User: The target is DNA polymerase I from Maritimibacter, possibly just one domain of it.

Target sequence: MTADDKIALMFNALAHPRRAKIFRLLVDDSRNGQTYAALRDATGLSNAVLIHHVRVMEASGLVRRKRRGPEVSYLLESTEFCRTIALAHTMAVDARMHPKAA

Starting nanobody, numbered sequentially along the chain: QVQLVESGGGLVQAGGSLRLSCTASGYTLINADLAWYRQAPGKERELVAAITPGGSTEYADSVKGRFTISRDNTKNTVSLQMDSLKPEDTAVYYCNAVNYIRRLGIVLDFWGQGTQVTVSS

Backbone model:
Amino acid sequence: MTADDKIALMFNALAHPRRAKIFRLLVDDSRNGQTYAALRDATGLSNAVLIHHVRVMEASGLVRRKRRGPEVSYLLESTEFCRTIALAHTMAVDARMHPKAA
Amino acid sequence: QVQLVESGGGLVQAGGSLRLSCTASGYTLINADLAWYRQAPGKERELVAAITPGGSTEYADSVKGRFTISRDNTKNTVSLQMDSLKPEDTAVYYCNAVNYIRRLGIVLDFWGQGTQVTVSS
């Protein structure tokens, strides 16, 4: 997977208001994550819509699934997210410090 | 064992219509959220339409006004009426059923094998 692919997938994971809200909920308890029930209650989404959005976030590598007994929880993959955001941030800072054609 | 079986796919001219149907065996769909997804070659699977047990619907923006999802609990089926078809609707269409069992904390998630829809210009 190229750096461009990683950036694209990671930003796609947050390119929806509902996924941005799920992200914020996962940030609120980054150590333990949030159960499926907690996400459903907090978002008010139907099962089909909620599952869709968490799958998009899992496919990007932003979120991973964790089981504790029969219950499923979702957590942020903070290391990969931060690495990808830092890459994009560095590129933007370099462009501003060395203004050239893109 | 649970099986979801799609039918109704095929080749159709642009502007035409198709009706997809999905029937479940080994599982009663009445309490499930039902959905249709599609996947074009080289693309990620995308949500097309969803319907709750209560009948509330949601559609992808690209299909609003052209596609209609419906369910028939007595026949244990979900259907997708596709009107005004465009070449970009060409994809494999998948039926999906999701049931959340709150007292057990379990999400049940079932998929069909898919049916090809091809829209020629």

Advisor: All structures and binding effects here are computed rather than measured, and could be mistaken.

User: Do leucine in place of Ala50, tyrosine in place of Arg102 and isoleucine in place of Gly105 make this binder stickier?

Advisor: No, it is predicted to be far less sticky. Originally, Ala50 in CDR2 grazes target Ala48. In CDR3, Arg102 pairs with target Asp41 beside the like-charged Arg40, and Gly105 skims a target loop. The mutant has no reliable pose, and no single change can be blamed. The starting sequence remains the working design.

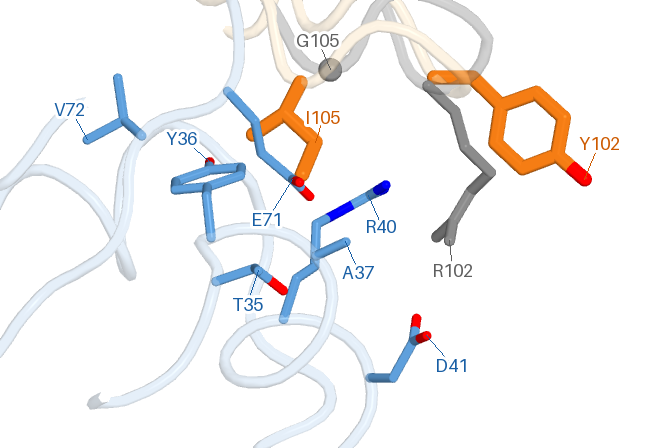
Tyrosine in place of Arg102 and isoleucine in place of Gly105 on the earlier pose, with old side chains gray, new ones orange and target residues, including Arg40, Asp41 and Glu71, blue. These views use one predicted model apiece and draw its polar contacts as dashes; the text goes by what most predictions agree on, which may be fewer bonds.

User: Does arginine in place of Ile30 reduce the binder's hold?

Advisor: No, the predicted hold is about the same. Neither side chain at this CDR1 position makes lasting contact with the target, which probably explains the tolerance. Ile30 stays.

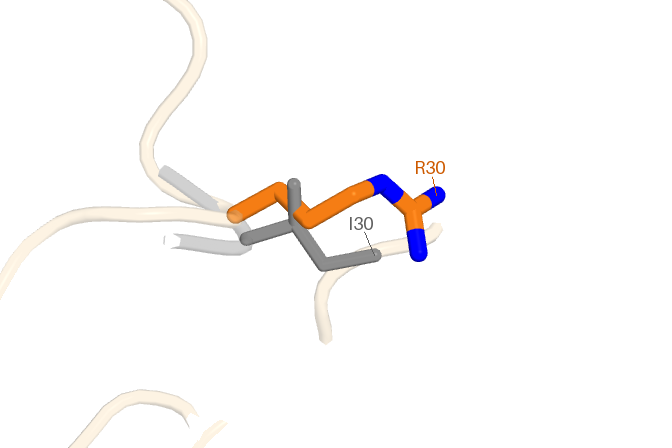
Arginine in place of Ile30, with no target residue near enough to draw.

User: Is glutamate in place of Asp109 bad news for binding?

Advisor: Neither good nor bad, by prediction. The longer acid keeps this CDR3 position's salt bridge to target Arg55. The binder's framework Trp111 stops resting against that arginine, at no apparent cost. Asp109 stays.

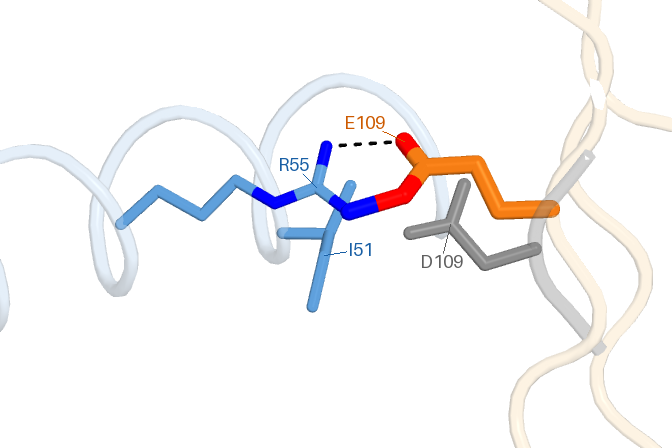
Glutamate in place of Asp109, with target Ile51 and Arg55.

User: Is it true that glutamate in place of Asn96 leaves binding unaffected?

Advisor: No, predicted binding rises. Asn96 in CDR3 hardly reaches target Arg55, whereas glutamate, longer and negatively charged, forms a salt bridge with it. That seems to outweigh a lost hydrogen bond between binder Asp33 and target Asn47. Glu96 joins the working design.

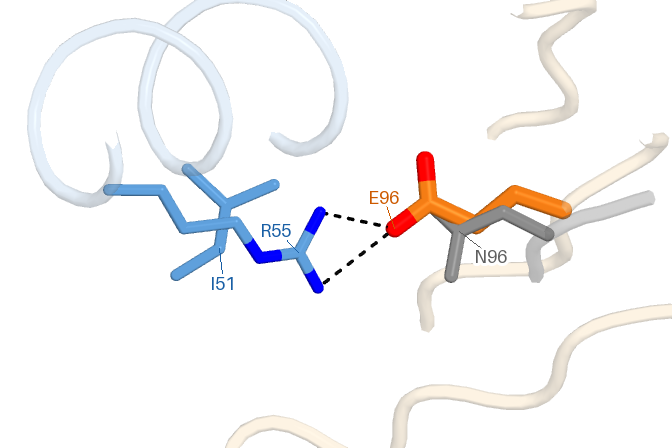
Glutamate in place of Asn96, with target Ile51 and Arg55.

User: Does phenylalanine in place of Gly105 make the binder stickier?

Advisor: No, it is modelled as about equally sticky. Glycine only brushes target Pro70, Glu71 and Val72. The ring settles against the first two, but the added contact brings no clear gain, so the change is dropped.

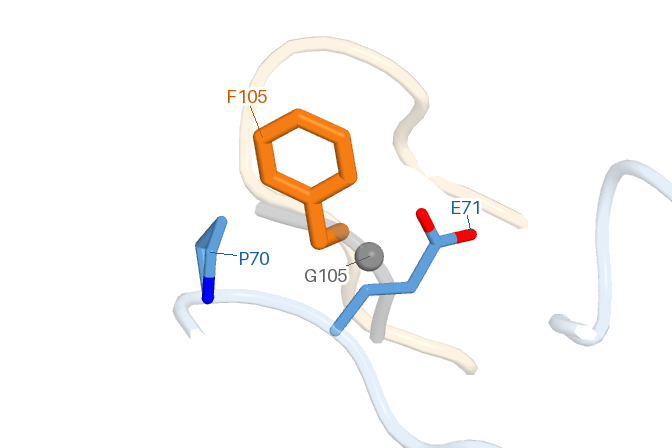
Phenylalanine in place of Gly105, with target Pro70 and Glu71.

User: Do arginine in place of Glu58, arginine in place of Tyr100 and glutamate in place of Val107 loosen the hold?

Advisor: Yes, the predicted hold is greatly reduced. Glu58 in CDR2 normally pairs with target Arg18, while Tyr100 and Val107 in CDR3 lie against target Tyr36, with Tyr100 also hydrogen-bonding to target Glu71. The mutant cannot be placed with confidence. Repulsion from Arg18 and charges beside the aromatic ring are both plausible causes. None of these changes is kept.

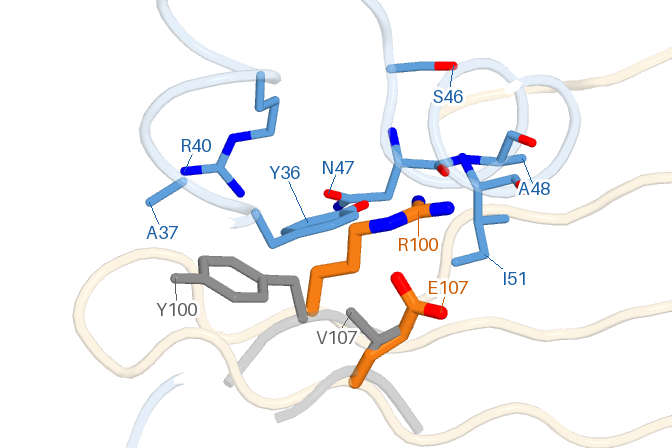
Arginine in place of Tyr100 and glutamate in place of Val107 on the earlier pose, with target residues including Tyr36, Arg40 and Ile51.

User: Is leucine in place of Gly105, together with serine in place of Asp109, bad news?

Advisor: No, it is good news for predicted binding. Leucine rests against target Glu71, which glycine only skims, and serine replaces the salt bridge to target Arg55 with a hydrogen bond. Leucine may add useful packing, or a neutral partner may suit an arginine already paired with binder Glu96. Their effects cannot be separated, and both enter the working design.

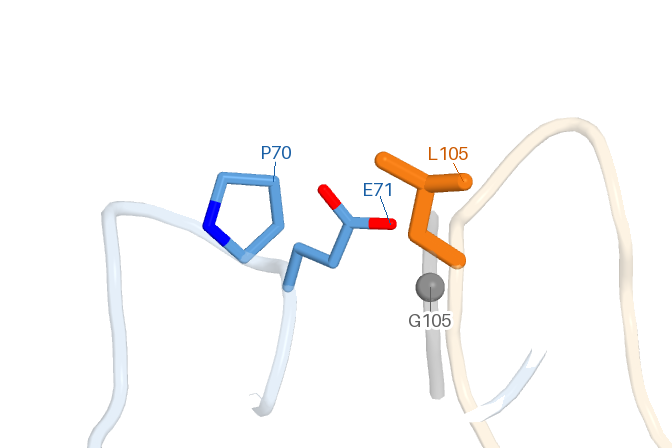
Leucine in place of Gly105, with target Pro70 and Glu71.

User: Would putting asparagine back in place of Glu96 leave binding unaffected?

Advisor: No, computed binding drops sharply. The salt bridge to target Arg55 gives way to a glancing contact. With serine now at binder position 109, this mutant leaves Arg55 without an acidic partner, which may explain the size of the loss. Glu96 stays.

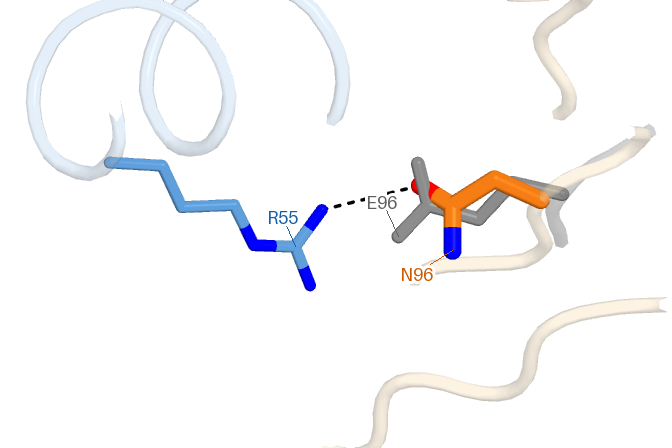
Asparagine in place of Glu96, with target Arg55.

User: Do threonine in place of Asp33, methionine in place of Ala35 and serine in place of Tyr100 make the binder stickier?

Advisor: No, far less sticky in the prediction. In the working design's CDR1, Asp33 hydrogen-bonds to target Ser46 and the backbone of Asn47 and Ala48, and Ala35 just reaches that alanine. Binder Tyr100 covers target Tyr36, Ala37 and Arg40. No dependable pose emerges for the mutant, so lost hydrogen bonds, crowding by methionine and the missing ring are only candidate explanations. All three changes are discarded.

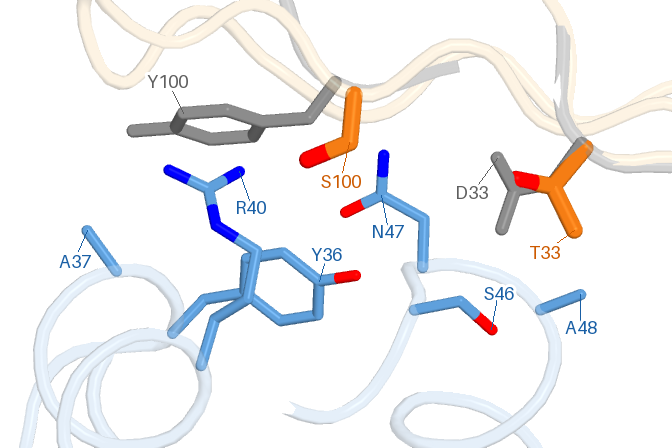
Threonine in place of Asp33 and serine in place of Tyr100 on the earlier pose, with target residues including Tyr36, Ser46 and Asn47.

User: Do glutamine in place of Asn99, glutamate in place of Arg102 and isoleucine in place of Val107 reduce the hold?

Advisor: No, the predicted hold becomes firmer. Arg102 puts a positive charge near target Arg40, and glutamate turns that likely repulsion into a salt bridge. Isoleucine keeps valine's packing against target Tyr36, while neither residue at binder position 99 steadily meets the target. The charge reversal is an appealing explanation, but it is not tested alone. All three CDR3 changes are carried forward.

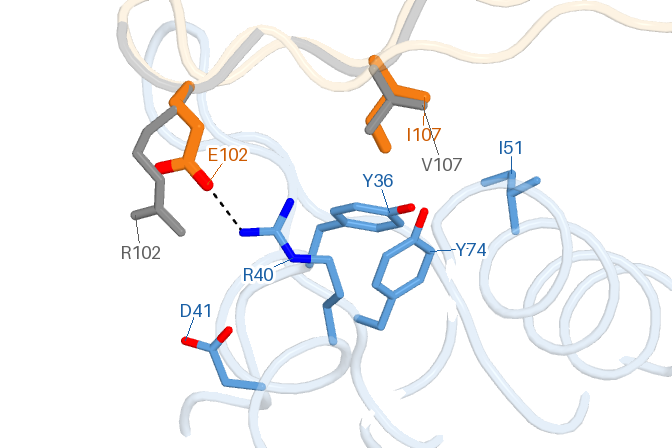
Isoleucine in place of Val107 and glutamate in place of Arg102, with target residues including Tyr36, Arg40 and Asp41.

User: Is asparagine in place of Thr28 bad news for binding?

Advisor: It is predicted to be neither good nor bad. One small polar residue replaces another in CDR1, and neither has a stable target contact. Thr28 stays.

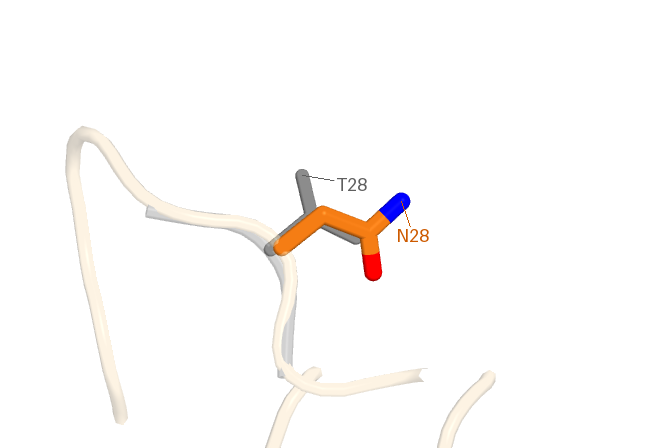
Asparagine in place of Thr28, with no target residue close enough to show.

User: Is binding unaffected by threonine in place of Val98, lysine in place of Tyr100 and lysine in place of Ile107?

Advisor: No, predicted binding falls steeply. In the working design, Val98 sits against target Asn47 and Ile51, Tyr100 against target Tyr36, Ala37 and Arg40, and Ile107 against that same tyrosine. The mutant lacks a trustworthy pose. A hydroxyl and two positive charges probably suit this largely hydrophobic CDR3 surface poorly, especially near target Arg40. The working design stands.

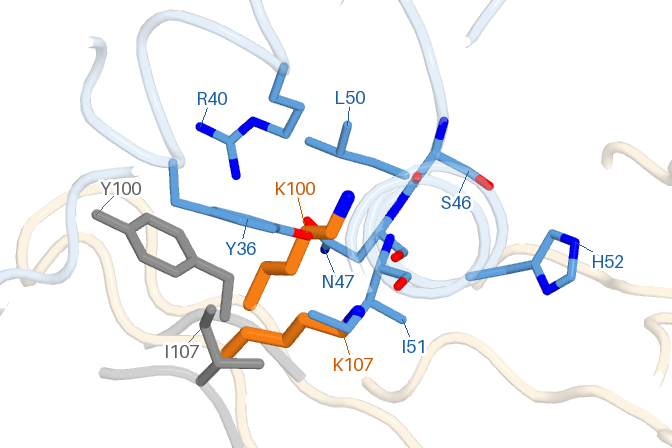
Lysines in place of Tyr100 and Ile107 on the earlier pose, with target residues including Tyr36, Arg40 and Ile51.

User: Do arginine in place of Ile30 and serine in place of Arg103 make the binder stickier?

Advisor: No, it is expected to be less sticky. Neither position steadily touches the target before or after, so the contacts do not explain this. Arginine at 30 makes little difference alone in the starting design, which casts suspicion on the CDR3 serine without proving it responsible. Neither change is kept.

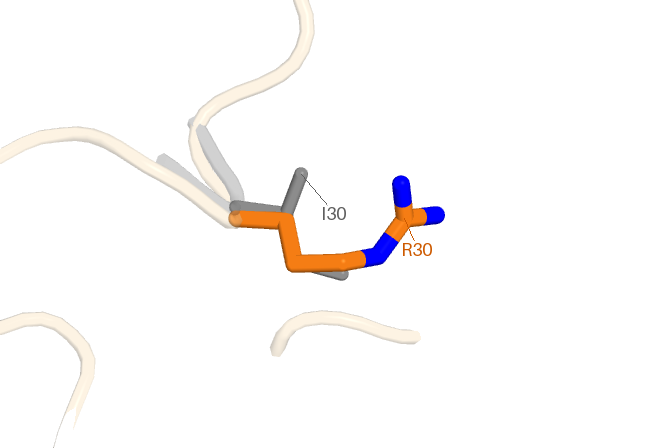
Arginine in place of Ile30, with no target residue within drawing range.

User: Does isoleucine in place of Asp33 weaken the hold?

Advisor: Yes, the modelled hold is far weaker. Aspartate nestles against target Asn47 and Ala48 at the start of a helix, hydrogen-bonding to their backbone and to neighbouring Ser46. Helix starts expose backbone NH groups that suit a carboxylate. Isoleucine's side chain cannot accept such bonds, which may be why no convincing pose is found. Asp33 stays.

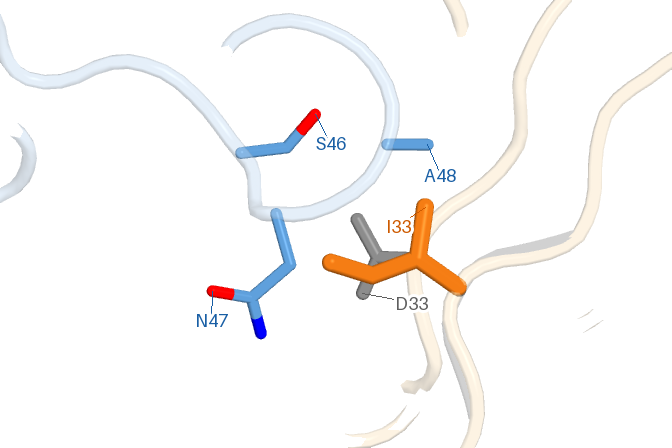
Isoleucine in place of Asp33 on the earlier pose, with target Ser46, Asn47 and Ala48.

User: Are leucine in place of Thr52, asparagine in place of Leu105 and valine in place of Ile106 bad news?

Advisor: Yes, very bad news for predicted binding. Leu105 lies against target Pro70 and Glu71, which asparagine merely grazes. In CDR2, leucine presses on target Ser46 where threonine hardly reaches, and binder Asp33 loses its hydrogen bond to that serine. These losses seem to outweigh new packing of binder Val106 on target Pro70 and binder Ile107 on target Val72, though each change's share is unknown. The mutant is set aside.

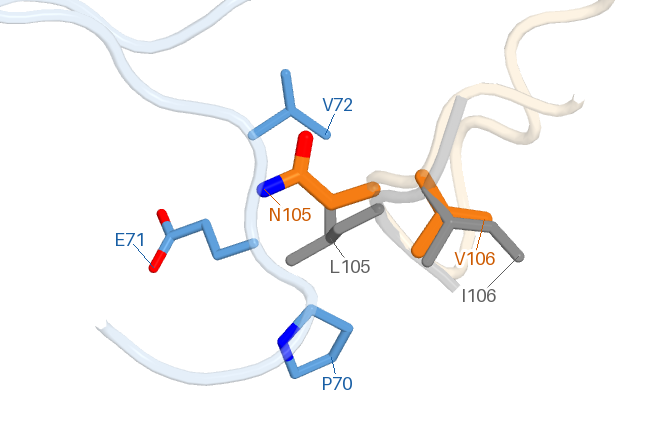
Asparagine in place of Leu105 and valine in place of Ile106, with target Pro70, Glu71 and Val72.

User: Is it true that arginine in place of Leu105 and aspartate in place of Ile107 leave binding unaffected?

Advisor: No, a large drop is predicted. Both changes put charges where hydrophobic side chains meet the target, Leu105 at its Pro70 and Glu71, and Ile107 at its Tyr36. Burying a charge costs favorable contact with water, a plausible cause, although the mutant gives no reliable pose to inspect. Leu105 and Ile107 stay.

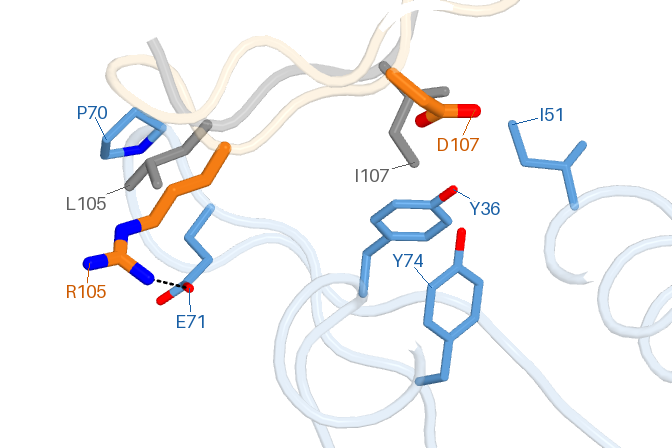
Aspartate in place of Ile107 and arginine in place of Leu105, with target residues including Tyr36, Pro70 and Glu71.

User: Does histidine in place of Glu58 make the binder stickier?

Advisor: No, about equally sticky by computation. Histidine keeps the packing against target Val49 but gives up the salt bridge to target Arg18, suggesting that this bridge adds little. Glu58 is retained.

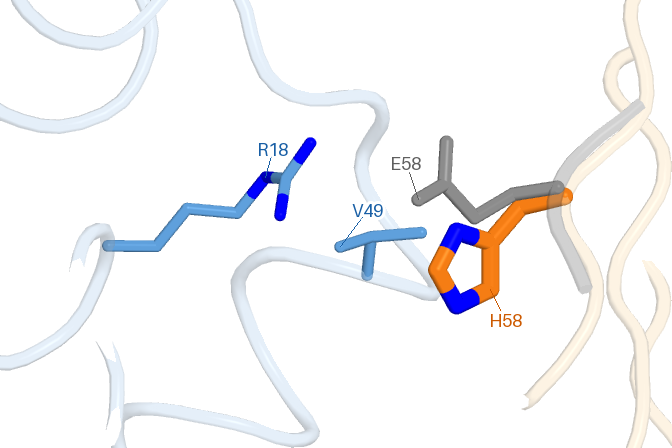
Histidine in place of Glu58, with target Arg18 and Val49.

User: Do tyrosine in place of Thr52, asparagine in place of Val98 and aspartate in place of Ser109 reduce the hold?

Advisor: Yes, the predicted hold is much reduced. Tyrosine might crowd target Ser46, which Thr52 only brushes, and polar asparagine might spoil Val98's fit against target Asn47 and Ile51. Ser109 hydrogen-bonds to target Arg55, but aspartate pairs with that arginine in earlier designs, making it a less obvious culprit. The mutant's placement is too uncertain to tell, and none of the changes is adopted.

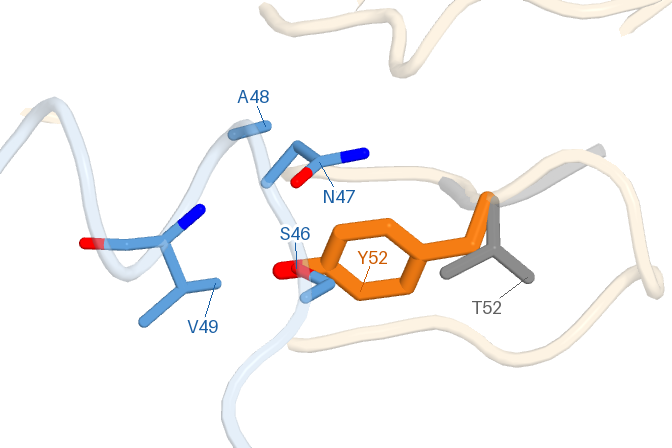
Tyrosine in place of Thr52 on the earlier pose, with target Ser46, Asn47, Ala48 and Val49.

User: Which design comes out best overall?

Advisor: The working design carrying Glu96, Gln99, Glu102, Leu105, Ile107 and Ser109. It is predicted to bind far better than the start, with moderate confidence in its modelled interface.

Final sequence: QVQLVESGGGLVQAGGSLRLSCTASGYTLINADLAWYRQAPGKERELVAAITPGGSTEYADSVKGRFTISRDNTKNTVSLQMDSLKPEDTAVYYCEAVQYIERLLIILSFWGQGTQVTVSS

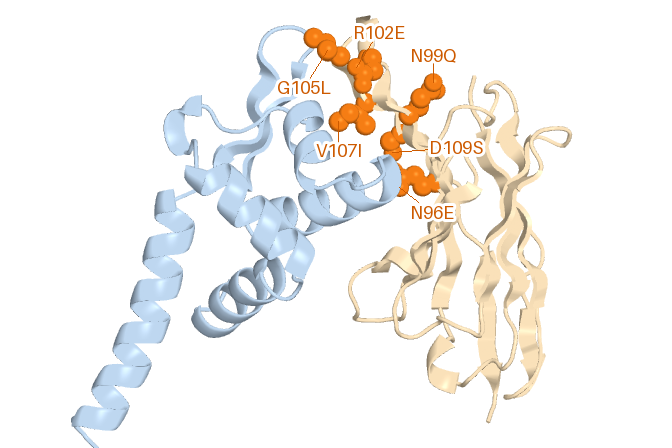
The whole final complex, with the target pale blue, the binder pale orange and side chains that differ from the start as orange spheres.

User: What does this target want from a binder?

Advisor: The predictions favor well-placed acids. Single changes give the clearest support to binder Asp33, at target Ser46 to Ala48, and binder Glu96, at target Arg55. Glu102 facing target Arg40 and Ser109 hydrogen-bonding to target Arg55 are favored within combinations. Not every salt bridge counts equally, since binder position 58 accepts histidine.

They also favor a hydrophobic CDR3 surface, although that evidence comes from grouped changes: compact Val98 against target Asn47 and Ile51, aromatic Tyr100 and branched Ile107 against target Tyr36, and Leu105 against target Pro70 and Glu71. The binder's framework Tyr37 and Leu47 rest on target His52 but are untested, while single changes at binder positions 28 and 30 gain nothing.

The predictions argue against charged or polar replacements on that CDR3 surface, a hydrophobic residue at binder position 33, and leaving target Arg55 without an acid. More tentatively, they discourage bulk at binder position 52, replacing binder Arg103, and positive charge near target Arg40.